# Interface mutations in a nanobody designed against a DUF2147 protein

Target, a DUF2147 domain-containing protein from Pseudomonadota: MKISLKSISVGVALSTLSVAAMAADPIVGTWQTYEDNQPKAQVQISQTGSTFTGKIVAGNTEKAKSFVGKTVLTGVKAQGNGKYAGKAKDPRWGFGLGANISVSGSTLTLSVPVKGSQTWKKIK

Starting binder, a 121-residue nanobody (VHH): QVQLVESGGGLVQPGGSLRLSCAASGFTFSDYLMTWVRQAPGKGPEWIATIDDEGHIAYADSTKGRFTISRDNAKNTLYLQMTSLKPEDTALYYCARVRFLVIDDDPFKYRGPGTQVTVSS

This is the structural model for those sequences.
Amino acid sequence: MKISLKSISVGVALSTLSVAAMAADPIVGTWQTYEDNQPKAQVQISQTGSTFTGKIVAGNTEKAKSFVGKTVLTGVKAQGNGKYAGKAKDPRWGFGLGANISVSGSTLTLSVPVKGSQTWKKIK
Amino acid sequence: QVQLVESGGGLVQPGGSLRLSCAASGFTFSDYLMTWVRQAPGKGPEWIATIDDEGHIAYADSTKGRFTISRDNAKNTLYLQMTSLKPEDTALYYCARVRFLVIDDDPFKYRGPGTQVTVSS
Repeated sequence: MKISLKSISVGVALSTLSVAAMAADPIVGTWQTYEDNQPKAQVQISQTGSTFTGKIVAGNTEKAKSFVGKTVLTGVKAQGNGKYAGKAKDPRWGFGLGANISVSGSTLTLSVPVKGSQTWKKIK
Repeated sequence: QVQLVESGGGLVQPGGSLRLSCAASGFTFSDYLMTWVRQAPGKGPEWIATIDDEGHIAYADSTKGRFTISRDNAKNTLYLQMTSLKPEDTALYYCARVRFLVIDDDPFKYRGPGTQVTVSS
């Protein structure tokens, strides 16, 4: 139950609203990354409060598998209209860049100003 | 085109100091995260320090406290001040414009030819 304690005090209505199906934020889910059009890693984006975090949960290559558990997106916050901003971090050394994220349907575009972009696909 | 040219390397005795410079052109230097990397003979590349476009800095443990990265955006130049040099610091030092969030590929693809630092008693 996500909601405030007050909203749950009467359990009679729980049977299906369950929790609520407020649609999860479109960015929440598991996303496939690509480098040079080759699938590399799967990043699970989850929400805690108003902040989103992305962790590698699977790798398509042995090197990417070695990074499972590493955080690659941190401090990500929604800006409205499917836009987000935060930091993208290198999984091996931890240096990070400010990044902008745009989500449309099952497509996530991750970019830094003038430095380049990547497109990820939602797989779950 | 992206160009990075390192200078300031040379032969120094243990305990000595050097200041490396990296002249950048062909891109808007102030907008990019910049990195120093070294490679000793027979070894893979070793990350040393990174400075982002907002001035935040991270150092590798092996050089923390001895090396200082800085940038001068007006001169399009990256610096590495090295002190308390040890023989194990002997390597080719190069600067790189970091490729964004690469897992399998080379994050330091855009780099200069490097400047040799040799620390020898």

The site on the target combined an aromatic and aliphatic surface (W93, F95, L97, V112, V114), nonpolar helix residues (A64, F67) and several charged side chains (E35, D36, K40, R92, K115). The starting binder engaged it mainly through CDR3, with support from CDR1, CDR2 and framework residue W47. Residues were numbered sequentially along each chain, without an antibody numbering scheme.

All structures and binding outcomes were computed rather than measured. Each design was made from, and compared with, the best one so far, termed the template.

## CDR2 and the center of CDR3

In terms of predicted binding, D53W left the binder on par with the template. In CDR2, D53 had formed a salt bridge with target K115, whereas the tryptophan lay against neighboring V114. The new nonpolar contact may have roughly repaid the lost ion pair. The mutation was not retained.

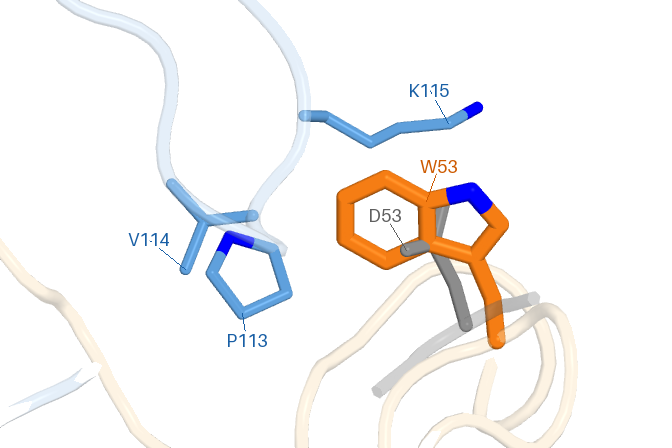
D53W near target P113, V114 and K115, with the old binder laid onto the new pose (old side chain gray, new side chain orange, target residues blue). Each close-up shows one of several predicted models, with close polar atoms joined by dashes; the discussion ignores those that don't recur across predictions.

Taken together, D52G and V102R appeared to favor binding in the model. R102 kept the valine's backbone hydrogen bond to target R92 and added salt bridges to target E35 and D36. Binder D52 had lacked a steady partner, and G52 only grazed target V114. Elsewhere, binder T35 and H56 gained contacts with target W93 and P113, respectively. Binder R99 gained a backbone hydrogen bond to target R92 as I103 lost one, and binder F108 left target F95. Charge pairing with the acidic residues was a plausible source of the gain, although neither mutation was tested alone. This design became the template.

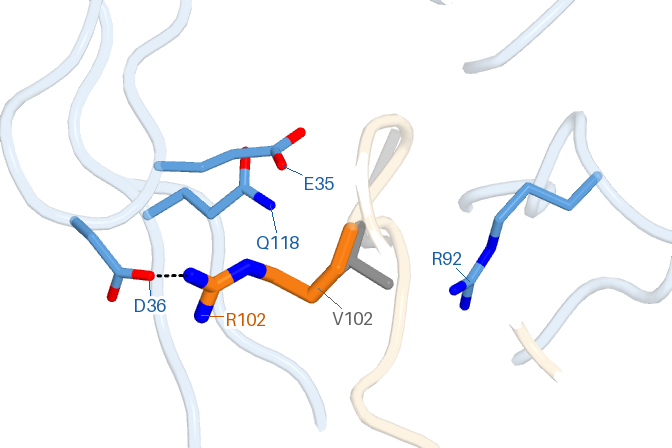
V102R with target E35, D36, R92 and Q118.

Where R99K and I103D were made, predicted affinity fell sharply, and no reliable complex emerged. R99 had formed a salt bridge with target D36 besides its bond to R92. I103 had rested against target A64, F67 and P91, with a backbone hydrogen bond to E35. Lysine preserved the positive charge, so a carboxylate among nonpolar residues was the likelier problem, though this design did not separate the two.

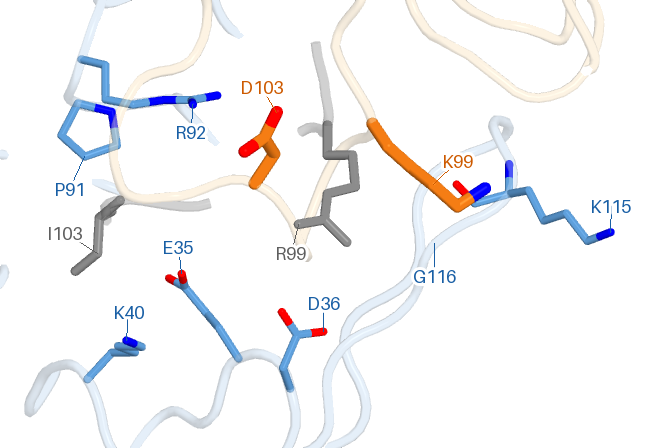
I103D and R99K laid onto the earlier pose, near target E35, D36, P91 and R92.

## The margins of the interface and the CDR3 core

G55E left the binder level with the template in modelled binding. Neither residue at this CDR2 position had a persistent target contact, which was consistent with its tolerance of a larger, charged side chain. Binder D105 came near the like-charged target D36 without evident cost. The template was unchanged.

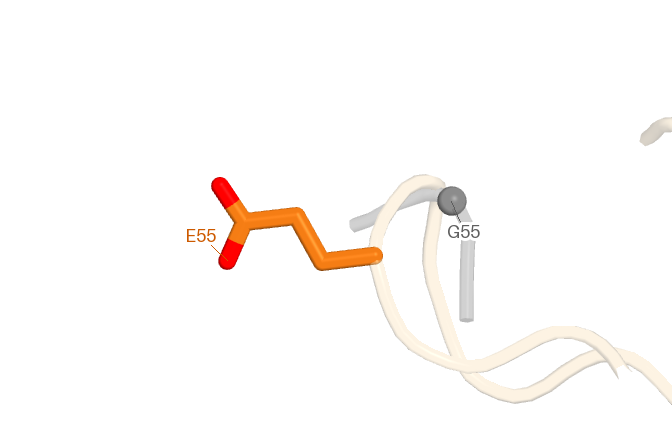
G55E, with no target residue close enough to be drawn.

As a pair, A58I and P107F appeared binding-neutral in the prediction. A58 in CDR2 had only brushed target F95, G96 and L97, while isoleucine made fuller contact with W93 and F95. In CDR3, both proline and phenylalanine lay against target W93. Binder D31 exchanged its salt bridge to target K115 for a backbone hydrogen bond and contact with V114, binder D53 paired with K115, and binder L33 lost target L97. These shifts may have offset one another, and neither mutation was kept.

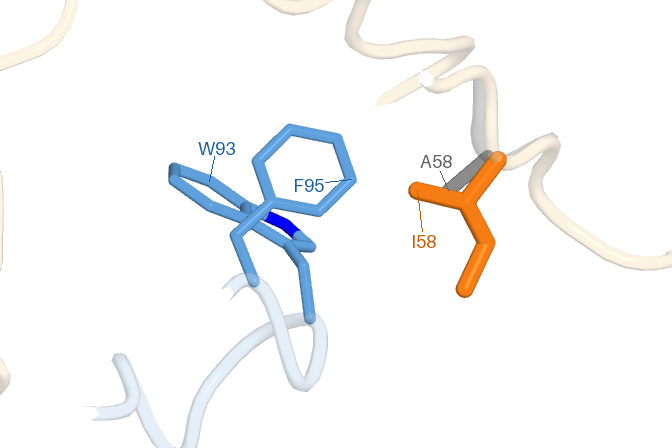
A58I beside target W93 and F95, with the old binder laid onto the new pose.

With L101D, the binder's computed affinity dropped steeply. L101 in CDR3 had touched target V72 and formed backbone hydrogen bonds to target D90 and Q118. The variant could not be placed with confidence. Aspartate was probably costly to strip of water at this position, particularly beside the acidic D90.

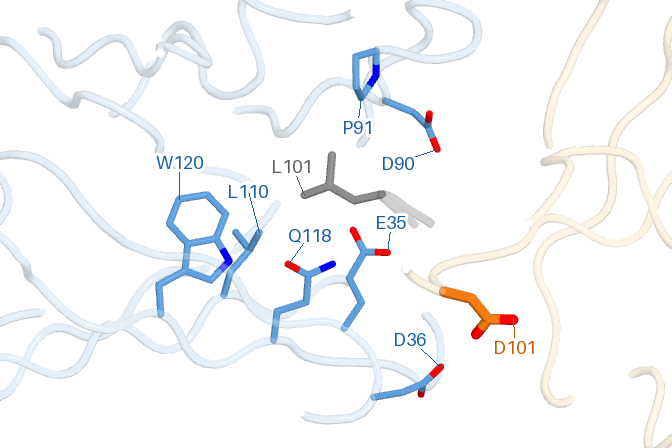
L101D laid onto the earlier pose, near target D90, L110, Q118 and W120.

For binding the target, Y32L was predicted to make the binder equivalent to the template. The CDR1 tyrosine had made only marginal contact with target V114, and leucine found no steady partner. Binder R102 lost its salt bridge to target E35, and binder D105 approached target D36, suggesting some latitude in these charge interactions. The mutation was not carried forward.

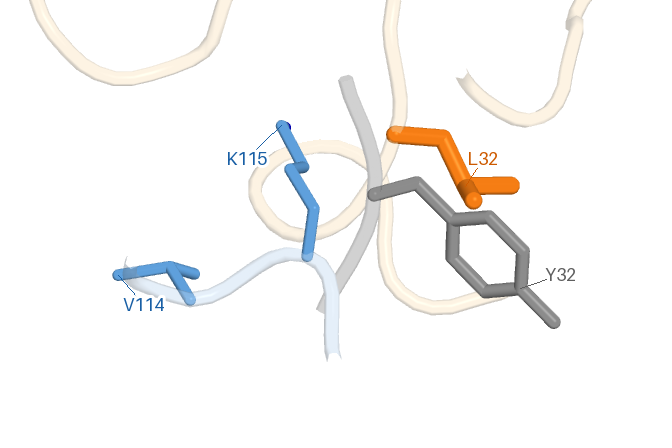
Y32L with target V114 and K115.

Taken on its own, I103N appeared to disfavor binding strongly in the model. Isoleucine had fitted against target A64, F67 and P91, whereas the asparagine variant had no dependable pose. Because asparagine is similar in size and uncharged, the result suggested that this patch needed a hydrophobic partner, and that polarity alone was enough to disrupt it.

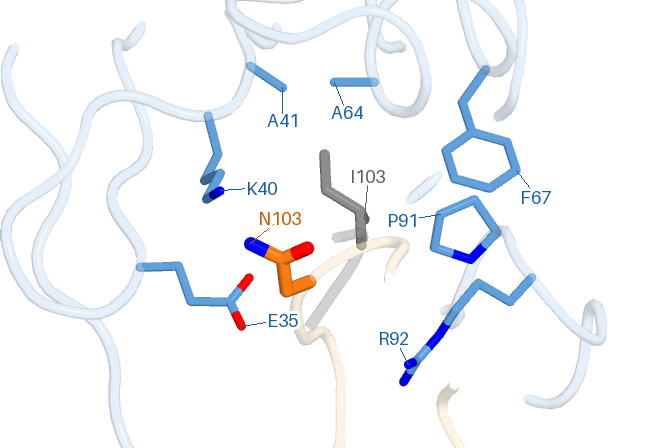
I103N among target E35, A64, F67 and P91.

## CDR3 around target D90 and Q118

Where L101R and D105L were combined, expected affinity fell far below that of the template, and the binding mode became uncertain. Binder D105 had only skimmed target K63 and R92, while L101 had been held at target V72, D90 and Q118. A long, charged arginine in the leucine's place seemed the more probable cause, but D105L could have contributed.

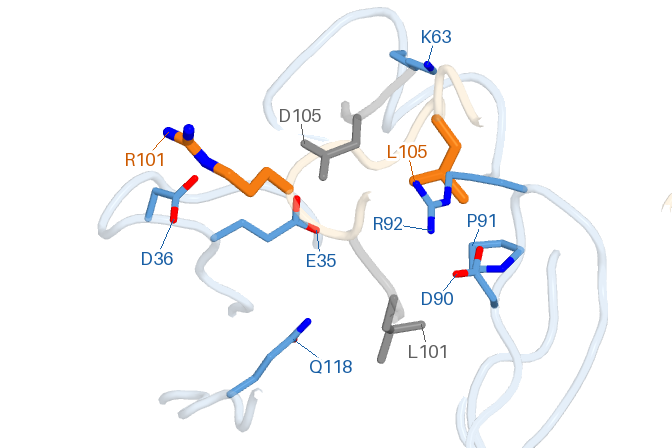
L101R and D105L laid onto the earlier pose, near target K63, D90, R92 and Q118.

In terms of predicted binding, L101K made the binder greatly inferior to the template. No convincing complex remained in which to assess the leucine's former contacts. Lysine thus fared as poorly as aspartate despite the nearby target D90, implying that this position accommodated neither sign of charge.

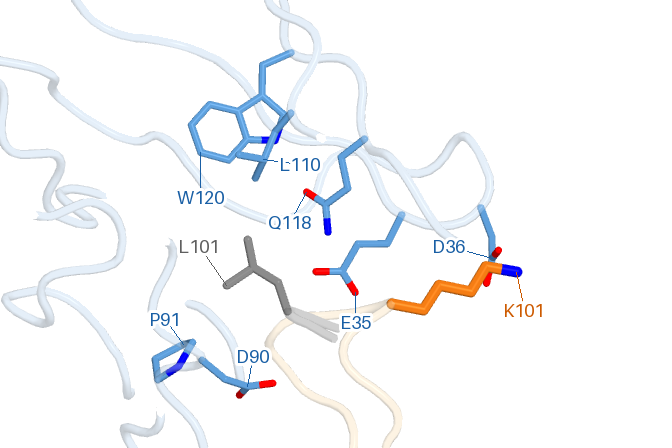
L101K laid onto the earlier pose, near target D90, L110, Q118 and W120.

Together, F100L and L101D were computed to disfavor binding heavily, leaving no well-defined pose. Binder F100 had nestled among target A88, D90, F95, L97 and V112, a space that leucine might fill less completely. However, L101D had been severely damaging by itself, so the effect of F100L could not be judged.

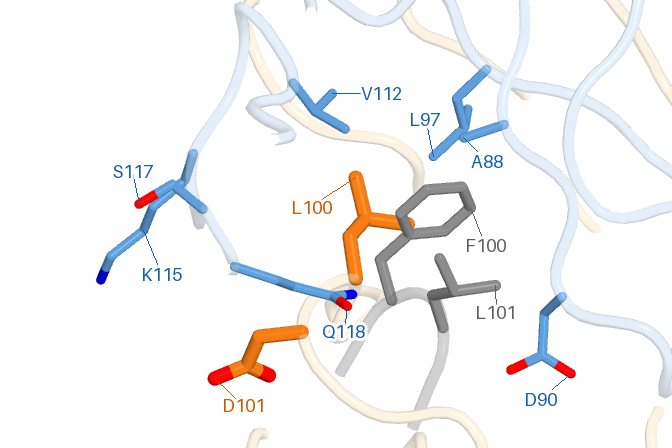
F100L and L101D with target A88, D90, L97, V112 and Q118.

Where L101H and R102N were made, predicted affinity slipped. H101 retained the backbone hydrogen bond to target Q118 but lost the bond to D90 and the contact with V72. N102 still touched target E35, without the arginine's salt bridges or its bond to R92. Binder T35, R99 and F100 also lost contacts with target W93, R92 and F95, respectively. The loop seemed to have loosened, with either mutation possibly responsible.

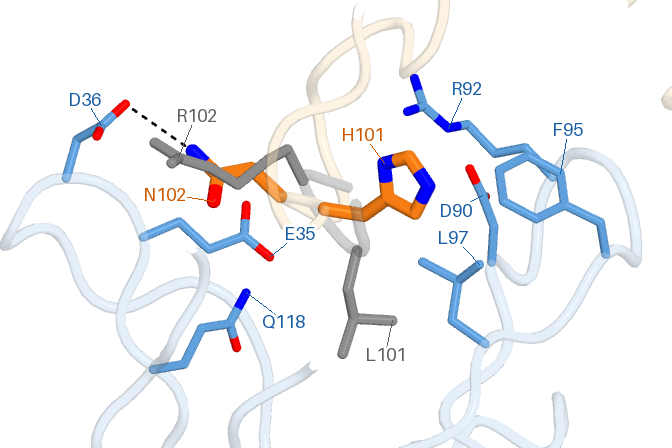
L101H and R102N with target E35, D36, D90, R92 and Q118.

D31I with L101V made the binder far inferior to the template in modelled binding, and no trustworthy pose was obtained. In CDR1, D31 had formed a salt bridge with target K115, which isoleucine could not supply. Valine kept position 101 nonpolar, but its shorter, β-branched side chain may have fitted poorly where leucine had reached target V72. The two effects were not resolved.

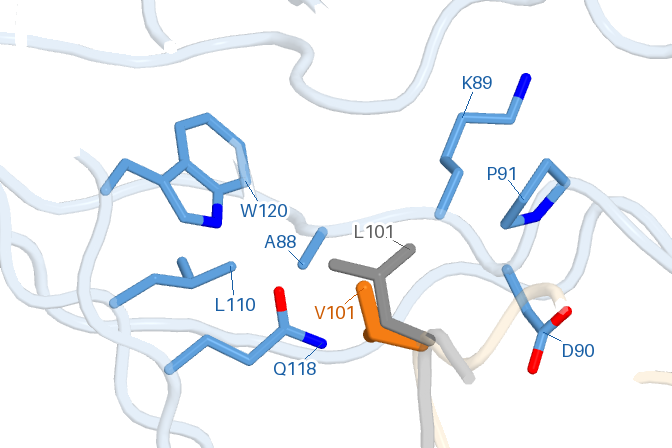
L101V with target A88, D90, L110, Q118 and W120.

In combination, L101V and R102Y appeared to disfavor binding in the prediction. V101 now touched target E35, formerly the arginine's partner, and lacked the leucine's backbone bonds. Y102 lay among target V72, A88, K89, L110, Q118 and W120, roughly where L101 had been. The arginine's salt bridges were gone, as were contacts of binder T35, R99 and F100 with target W93, R92 and D90, respectively. The tyrosine's extensive packing apparently did not compensate for the rearranged loop.

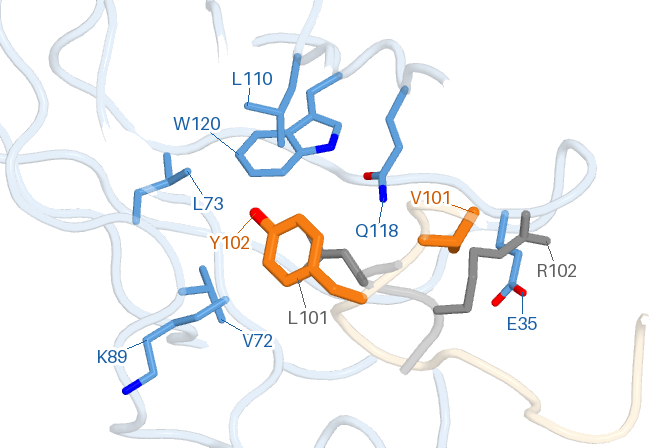
R102Y and L101V with target E35, V72, K89, L110, Q118 and W120.

## CDR2 and the flank of CDR3

With T50N and D105G, computed affinity declined. N50 in CDR2 touched target F95 as threonine had, and G105 replaced the aspartate's glancing contacts with a backbone hydrogen bond to target R92. Binder I103 also reached target I56. Against these gains, binder T35, R99 and F100 again lost their respective contacts with target W93, R92 and D90. The mutated residues' own contacts did not explain the decline, which may have arisen from these indirect losses.

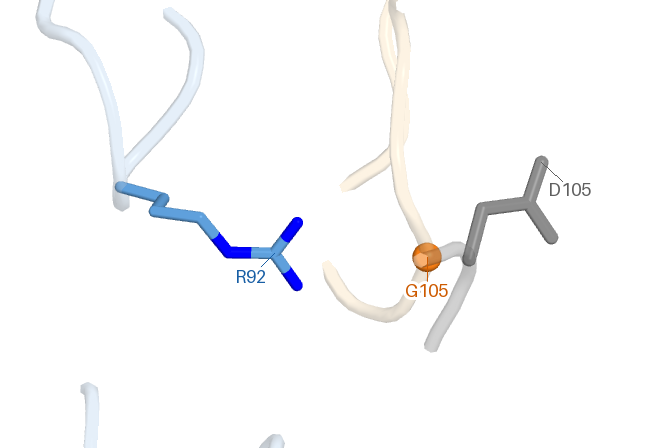
D105G beside target R92.

For binding the target, T50E and H56W were predicted to make the binder much poorer than the template. T50 had rested on target F95 and H56 on target P113, and the variant gave no credible pose. A charge against the aromatic ring, crowding by the large indole, or both could have been responsible.

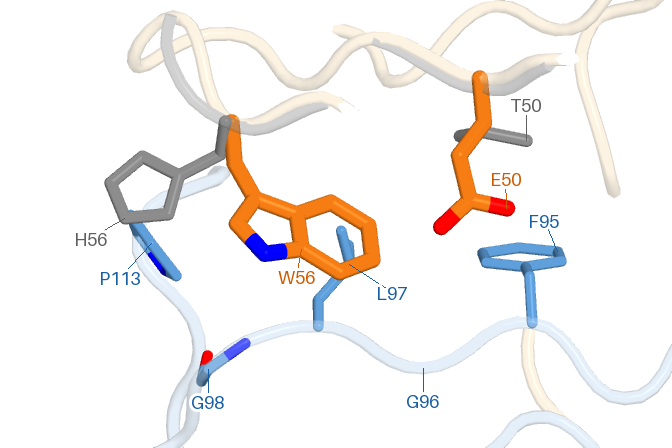
H56W and T50E laid onto the earlier pose, near target F95, L97 and P113.

Taken together, G52L and G55E appeared to favor binding strongly in the model. Where G52 had scarcely reached target V114, leucine settled against both L97 and V114. E55 again had no steady partner. Binder T50 gained contact with target W93, and binder D105 approached target D36, while binder L33, T35 and W47 lost contacts with target L97, W93 and F95, respectively. Since G55E alone had been neutral on the same template, the gain most likely came from leucine covering hydrophobic surface. Both mutations entered the template.

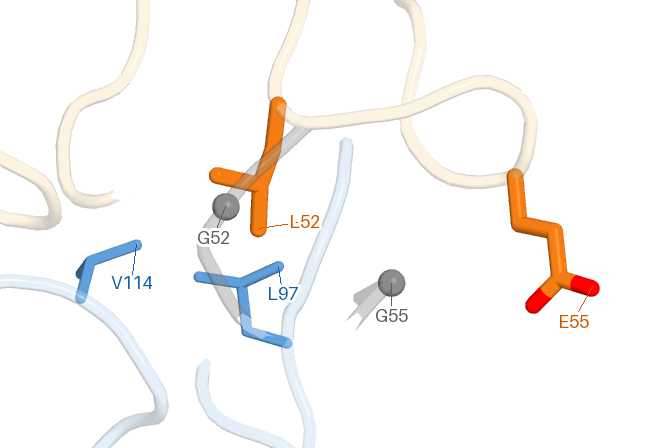
G52L and G55E with target L97 and V114.

Where F108L was made, predicted affinity climbed. Neither side chain at this CDR3 position made lasting contact with the target, and the only change elsewhere was the loss of contact between binder L33 and target V114. The contacts therefore did not explain the improvement. The mutation was retained.

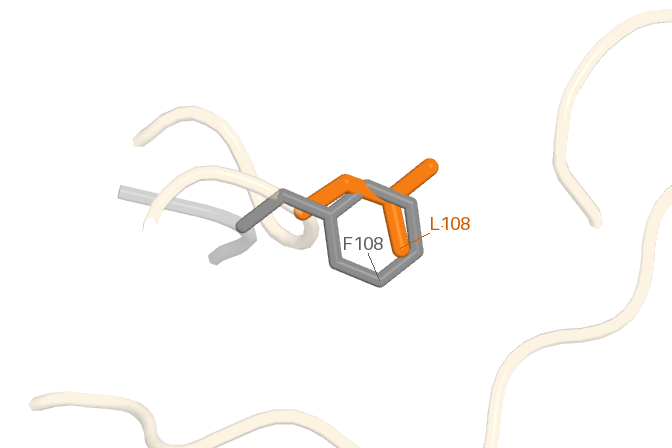
F108L, with no target residue near enough to be shown.

## The assembled interface

The best design carried D52L (by way of glycine), G55E, V102R and F108L. It was predicted to bind far better than the starting binder, and its interface was modelled with confidence.

Final sequence: QVQLVESGGGLVQPGGSLRLSCAASGFTFSDYLMTWVRQAPGKGPEWIATILDEEHIAYADSTKGRFTISRDNAKNTLYLQMTSLKPEDTALYYCARVRFLRIDDDPLKYRGPGTQVTVSS

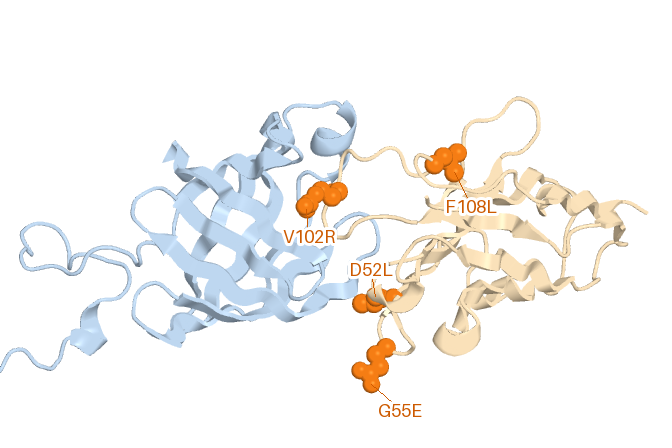
The whole final complex, with the target pale blue, the binder pale orange and the side chains that differ from the start as orange spheres.

The predictions favored a CDR3 that combined hydrophobic side chains with backbone hydrogen bonds. In the final complex, binder F100 lay among target A88, L97 and V112, binder L101 bonded to target D90 and Q118, and binder I103 covered target A64, F67 and P91. Complementary charges bordered this core, with binder R99 paired to target D36 and binder D104 to target K40. Arginine was the preferred residue at binder position 102, although it was only ever changed alongside another residue. In the final model it touched target E35 and Q118 and bonded to R92, without its earlier salt bridges.

In CDR2, the predictions favored leucine at position 52, against target L97, with T50 and H56 retained near target F95. Leucine was also preferred to phenylalanine at binder position 108, for reasons that remained unclear. The mutations tried at binder positions 32, 53, 55, 58 and 107 made little difference to predicted binding. The clearest changes to avoid were a charge of either sign at position 101 and a polar side chain at position 103, and every design that replaced L101 or I103 was predicted to bind less well.